Client: A methionine sits near the end of a helix in my target, just before a short loop. The protein is flagellar FliJ from Candidatus Melainabacteria, and I have a 69-residue minibinder for it.

Target: MKGFKFKLQSVLEAKIKKFEDCQLEFAKVKNRLNVENQRLDYLYKTLEQTTAELELVMSSKSIDYTLIFCYQNYIIKLKQDIRNQHKLIETIEKELDEKNKKMLEALKEKTMMEKLREKAQEEFRKNIERLDMLNIDEIATNRHKKAG

Starting binder: MSPEEIAVIRMKIAILKIMIQELKNEIAENPEAAANGEIDPEAAERLRRLLIGQIFRLEQRIQRLEAQL

The two are predicted to dock like this:
Amino acid sequence: MKGFKFKLQSVLEAKIKKFEDCQLEFAKVKNRLNVENQRLDYLYKTLEQTTAELELVMSSKSIDYTLIFCYQNYIIKLKQDIRNQHKLIETIEKELDEKNKKMLEALKEKTMMEKLREKAQEEFRKNIERLDMLNIDEIATNRHKKAG
Amino acid sequence: MSPEEIAVIRMKIAILKIMIQELKNEIAENPEAAANGEIDPEAAERLRRLLIGQIFRLEQRIQRLEAQL
Repeated sequence: MKGFKFKLQSVLEAKIKKFEDCQLEFAKVKNRLNVENQRLDYLYKTLEQTTAELELVMSSKSIDYTLIFCYQNYIIKLKQDIRNQHKLIETIEKELDEKNKKMLEALKEKTMMEKLREKAQEEFRKNIERLDMLNIDEIATNRHKKAG
Repeated sequence: MSPEEIAVIRMKIAILKIMIQELKNEIAENPEAAANGEIDPEAAERLRRLLIGQIFRLEQRIQRLEAQL
């Protein structure tokens, strides 16, 4: 142990904890956004697949009106789900931006505190060096007194 | 080709034309949808391009059916 104690160590630890909490909240929203983007991709793929299936139904020699109607209704629902999913993702993206801003601000506060600790460590080192120089001068002065 | 087969092809074309008109209406979106501000412009363009692609495929299907007549 070098004898250095940072007066604001508990404040620094609070800033580190705050930053870590903001990182966790950002990660939670980011993961949710990823899940909802995967669902959006699934909806688009399902719509394409359902449309292709309807085309195959239209290829038969006869017309199954009930089946065509069911496919058309499902396609309408899928398109509505896609629009709703886009709205949801937009909301989550806004929340993610807000969490990112809070995380960056907490990082800035943490970094500022770390720089203050670095400055305090350097001031402590300089003070030890100054005290060592004073001891050297005092020894030389005492040698003159002793010789006398 | 039998009269029944011709009637089936014509009915399929009619159904496809109705589907295309519904897609065109969806793309045109009335001022009410625009006033809602439902989704961002990039997402709206992705959906619009998908709908245009669907219309193109349905039009190609109609052309293939018409060629049988």

What happens with K to W at position 12, in the binder's first helix?

Consultant: Every structure and outcome here is a computed view of the interface, with no laboratory measurement behind it. The starting binder has no reliable placement, so K12 has no contacts to report. The edit is predicted to impair binding. The candidate also fails to settle, leaving no structural explanation.

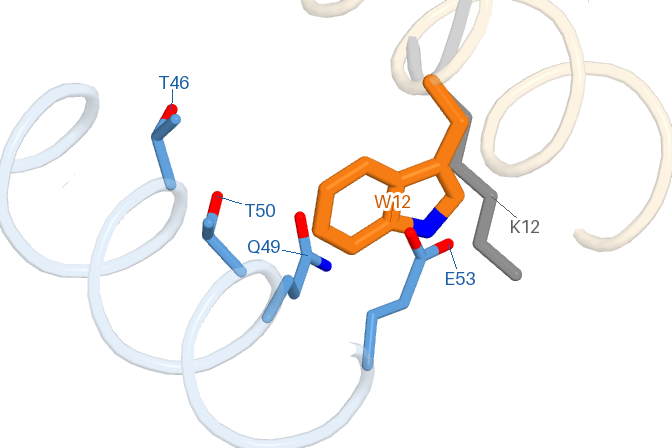
K to W at position 12 near target T46, Q49, T50 and E53, with the old binder overlaid on the new pose (old side chain gray, new orange, target blue). Only one of the repeated predictions is pictured each time, with dashes for its possible hydrogen bonds; some don't hold up in repeat predictions, and the text doesn't count them.

Client: And Q to M at position 54, in the second helix?

Consultant: Q54 likewise has no dependable partner. The modelled interaction gets weaker, and the placement stays too uncertain to say why.

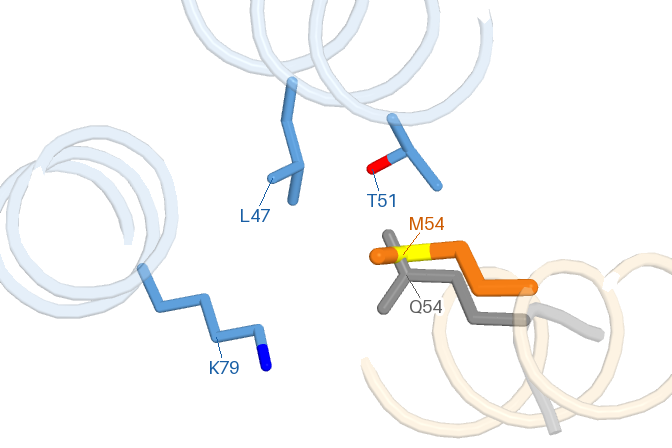
Q to M at position 54, with target L47, T51 and K79.

Client: What about I to L at position 15?

Consultant: I15, in the first helix, has no established contacts either. Moving its branch point is expected to reduce affinity, again without a trustworthy pose to interpret.

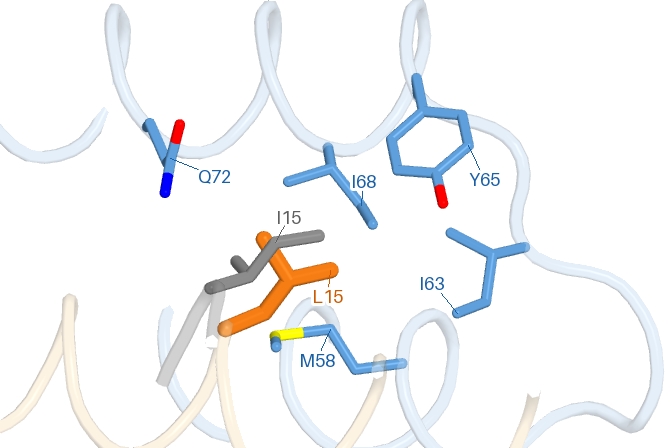
I to L at position 15, with target M58, I63 and Y65.

Client: How does M to E at position 11 fare?

Consultant: M11 is another first-helix residue without known partners. This edit is predicted to improve binding, and the candidate becomes the incumbent, the design that later edits build on and are compared with. A defined pose appears, with E11 resting against target I63 and hydrogen bonding to target Y65. The carboxylate probably supplies a directional anchor that methionine cannot.

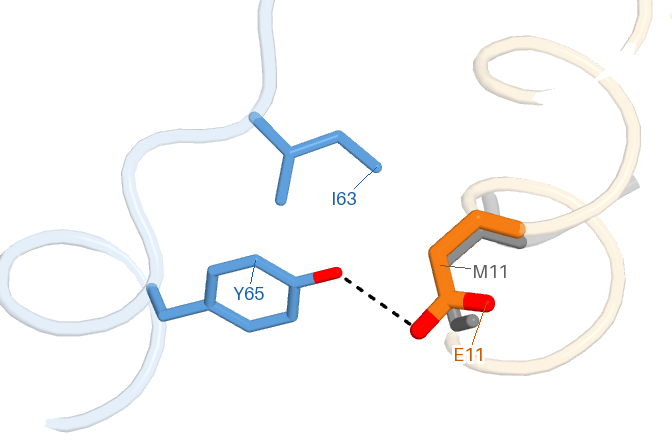
M to E at position 11, with target I63 and Y65.

Client: Next door, what about K to R at position 12?

Consultant: In the incumbent, K12 hydrogen bonds to the backbone of target M58 and S60 and lies against M58 and I63. With arginine the modelled interaction gets much weaker, and the defined pose is lost. Lysine's compact tip may fit among the carbonyls at the helix end in a way that a broad guanidinium cannot.

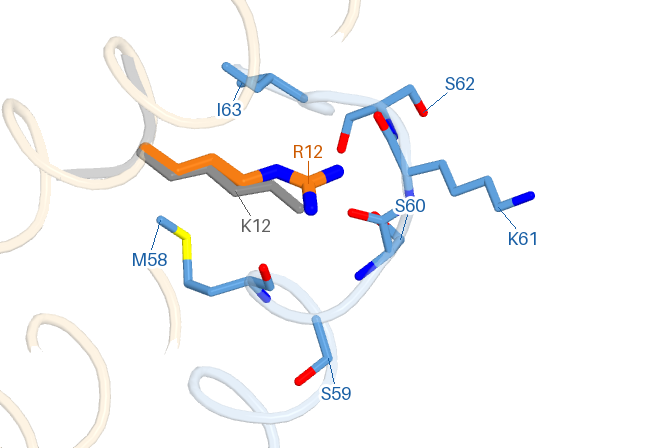
K to R at position 12, overlaid on the earlier pose, with target M58, S60 and I63.

Client: And K to Q at position 12?

Consultant: That replaces the same backbone-binding lysine and is expected to reduce affinity sharply. No reliable placement survives. Glutamine is shorter and neutral, so the two substitutions together suggest that this spot wants lysine's reach, charge and shape.

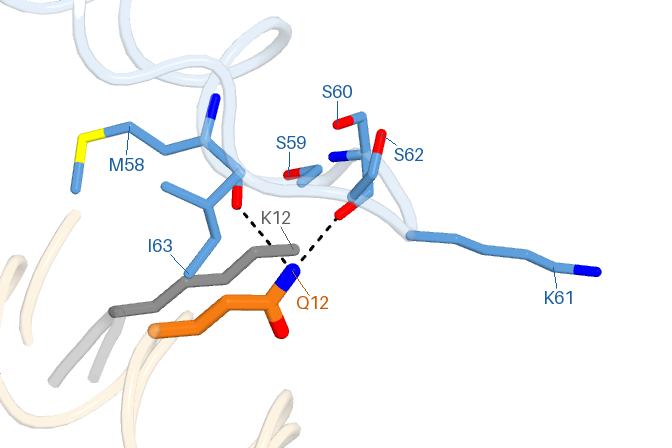
K to Q at position 12, with target M58, S60 and I63.

Client: What does A to T at position 43 do?

Consultant: A43, in the second helix, sits against target H86. Threonine is predicted to impair binding, although it keeps that contact and adds a hydrogen bond to H86. The contacts don't explain this, but a branched side chain may suit the helix less well than alanine.

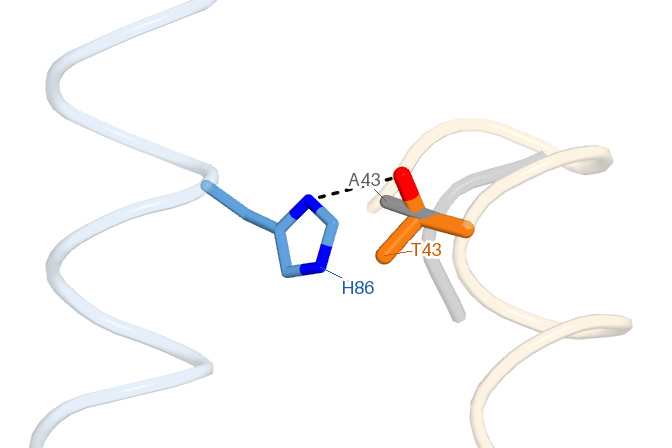
A to T at position 43, with target H86.

Client: How about Q to E at position 54?

Consultant: Q54 now hydrogen bonds to target T51. The modelled interaction gets stronger, so E54 is carried forward. It touches T51 without that bond, while binder M19 loses target L54 and binder R46 loses its salt bridge to target D41. These changes don't account for the gain.

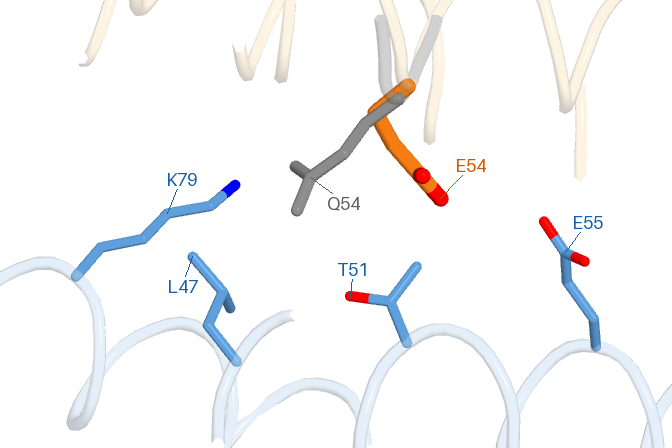
Q to E at position 54, with target L47, T51, E55 and K79.

Client: And V to I at position 8?

Consultant: V8, early in the first helix, leans on target I63. Predicted binding is essentially unchanged, and the incumbent keeps valine. Isoleucine meets the same partner, so its extra carbon apparently adds little.

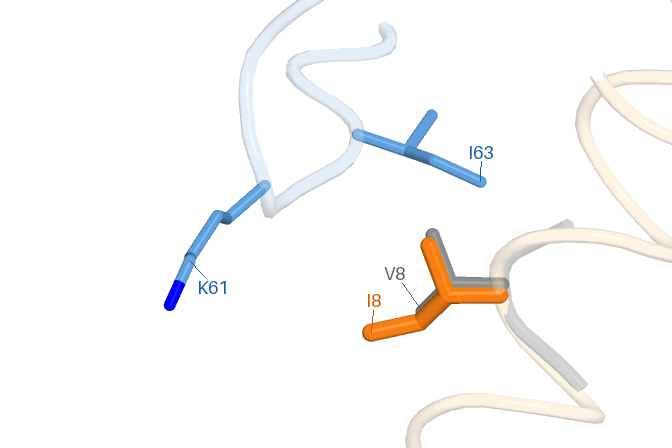
V to I at position 8, with target K61 and I63.

Client: What about L to I at the binder's position 47?

Consultant: That second-helix leucine only grazes target Y44 and R83. The edit is expected to enhance affinity and joins the incumbent. I47 nestles against target I82 and R83, probably because branching nearer the backbone fits this surface better. The gain comes despite binder E26 losing a salt bridge to R83 and binder E54 easing away from target T51.

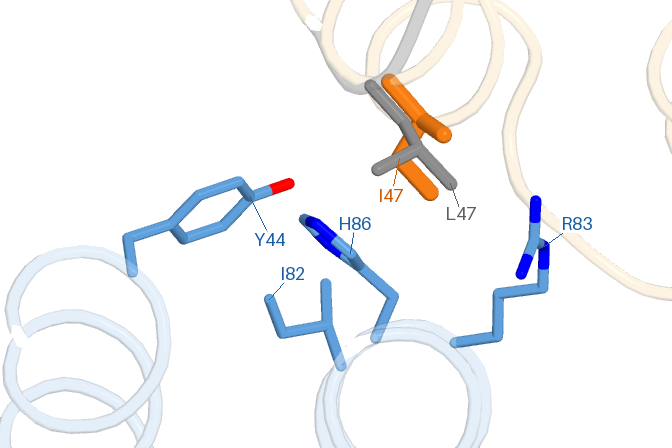
L to I at position 47, with target Y44, I82, R83 and H86.

Client: And L to W at position 23?

Consultant: L23, in the first helix, just brushes target K79. Tryptophan is predicted to impair binding severely. It reaches target T51 and I75, and some contacts appear elsewhere, including binder E26 with target R83. However, binder E11 and R61 lose their hydrogen bonds to target Y65 and S59, and binder I47 leaves R83. The bulky ring seems to shift the whole interface.

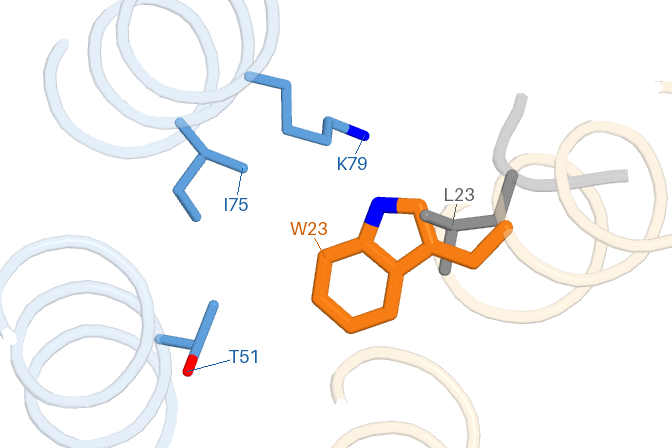
L to W at position 23, with target T51, I75 and K79.

Client: What happens with E to Y at position 11?

Consultant: E11 touches target I63 and Y65 and hydrogen bonds to the latter. The modelled interaction gets far weaker, with no settled pose. Like methionine, tyrosine lacks the carboxylate that presumably anchors this end.

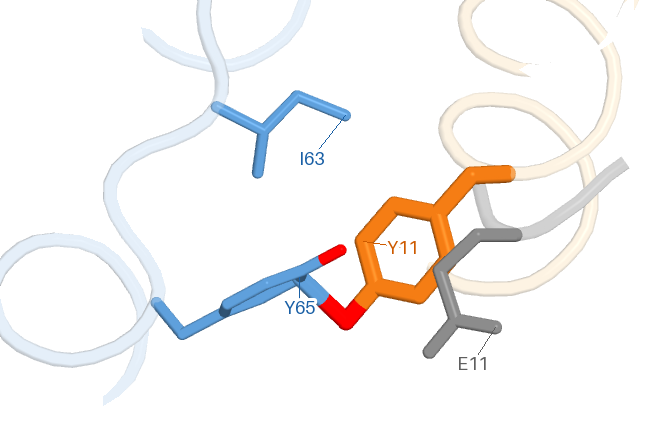
E to Y at position 11, with target I63 and Y65.

Client: What if we combine E to R at position 26, L to R at position 50, E to K at position 54 and R to N at position 61?

Consultant: Binder E26, in the first helix, forms a salt bridge with target K79. In the second, L50 lies against target Y44 and L47, E54 skims target T51, and R61 hydrogen bonds to target S59. The combination is expected to reduce affinity greatly, and the pose becomes unreliable. Repulsion near K79 and a charge in a hydrophobic patch are plausible causes, but no single edit can be blamed.

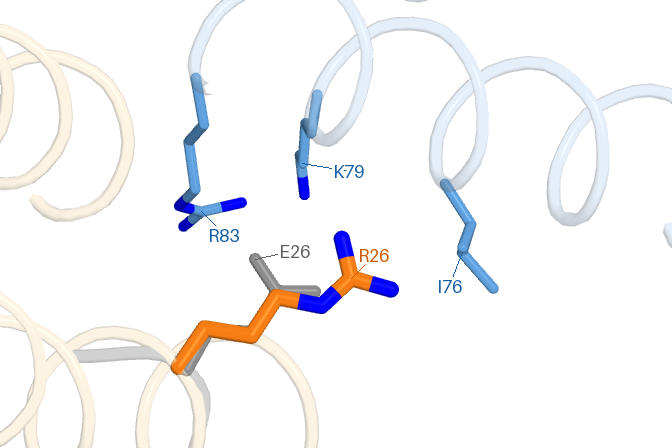
E to R at position 26, overlaid on the earlier pose, with target I76, K79 and R83.

Client: How does L to A at position 51 fare?

Consultant: L51, in the second helix, rests against target K79. The modelled interaction gets weaker. Alanine makes no lasting contact, and binder L50 loses target L47. Leucine likely covers the hydrocarbon part of the lysine and supports the neighboring packing.

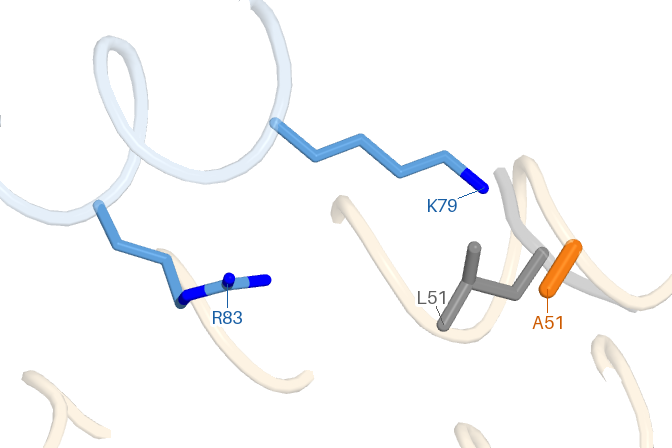
L to A at position 51, with target K79 and R83.

Client: And R to K at position 61?

Consultant: R61 donates a hydrogen bond to target S59. Predicted affinity holds about level, and arginine stays. Lysine makes the same bond, suggesting that either long, positive donor serves here.

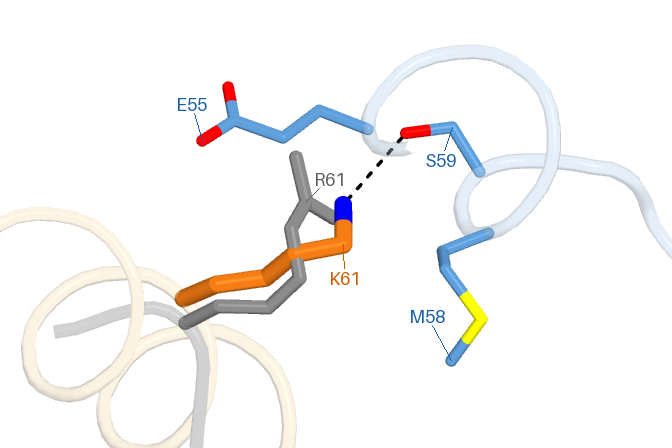
R to K at position 61, with target E55, M58 and S59.

Client: What about L to F at position 51?

Consultant: This again replaces the leucine against target K79, and it is predicted to impair binding substantially. F51 still touches K79, but binder E26 switches from K79 to target R83, binder I47 slides from R83 to target H86, and binder R61 releases target S59. Binder M19 regains target L54. Alanine looks too small for this space, and phenylalanine too large.

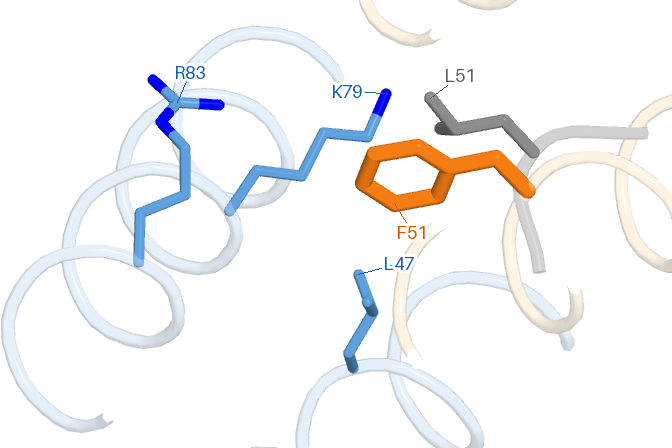
L to F at position 51, with target L47, K79 and R83.

Client: And a candidate with L to Y at position 16, A to E at position 33, A to E at position 34 and L to K at position 58?

Consultant: Binder L16 touches target M58. The two first-helix alanines and the second-helix L58 have no lasting partners. Together the edits are expected to enhance affinity, and all are kept. Y16 retains M58 and hydrogen bonds to target E55, which also forms a salt bridge with binder K58. E33 pairs with target R83 and K87, while E34 finds no steady partner. Binder E22, E38 and I39 gain contacts with target Q72, K87 and H86, respectively. Better charge matching probably helps, though no edit's share is isolated.

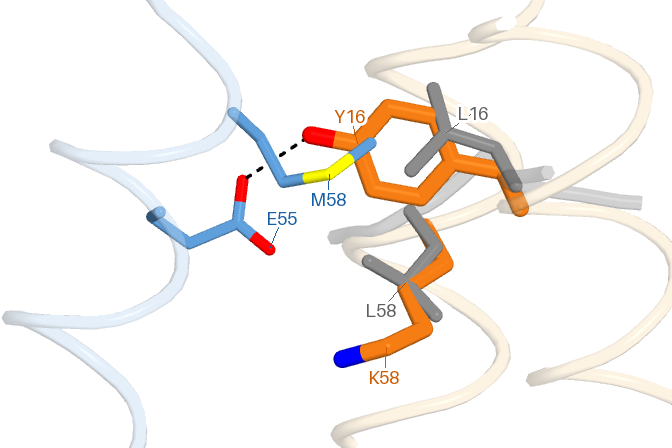
L to Y at position 16 and L to K at position 58, with target E55 and M58.

Client: Which design is best overall?

Consultant: That last candidate. Its modelled interaction is far stronger than the starting binder's, and its interface is predicted with confidence.

Final binder: MSPEEIAVIREKIAIYKIMIQELKNEIAENPEEEANGEIDPEAAERIRRLLIGEIFRKEQRIQRLEAQL

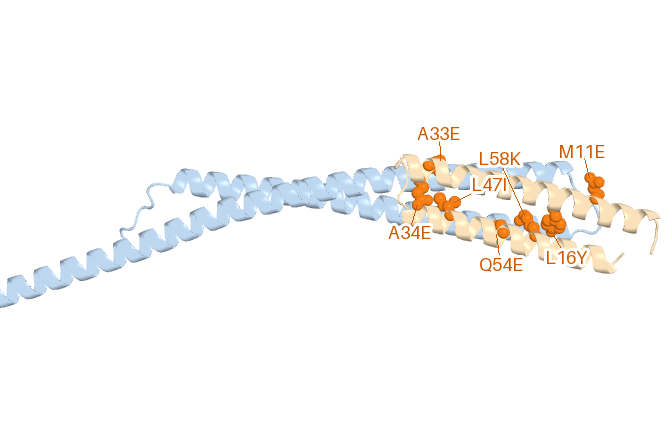
The final complex, with the target pale blue, the binder pale orange and side chains that differ from the start as orange spheres.

Client: So what does this target want from a binder?

Consultant: Around the target's M58, I63 and Y65, the predictions favor glutamate at binder position 11 and lysine at 12, flanked by aliphatic residues at 8 and 15. Along the target's helices they favor alanine at binder position 43, isoleucine at 47 and leucine at 51, with L50 covering target Y44 and L47. Glutamate is preferred at 54, for unclear reasons.

The final model also matches charges, though these pairings are less individually established. Binder E26, E33 and E38 face the target's basic K79, R83 and K87, while binder Y16, K58 and R61 meet target E55.

The predictions argue against replacing binder K12, putting aromatic rings at 11, 23 or 51, or shrinking 51 to alanine. They also caution against trusting an added hydrogen bond or contact without checking how the whole interface fares.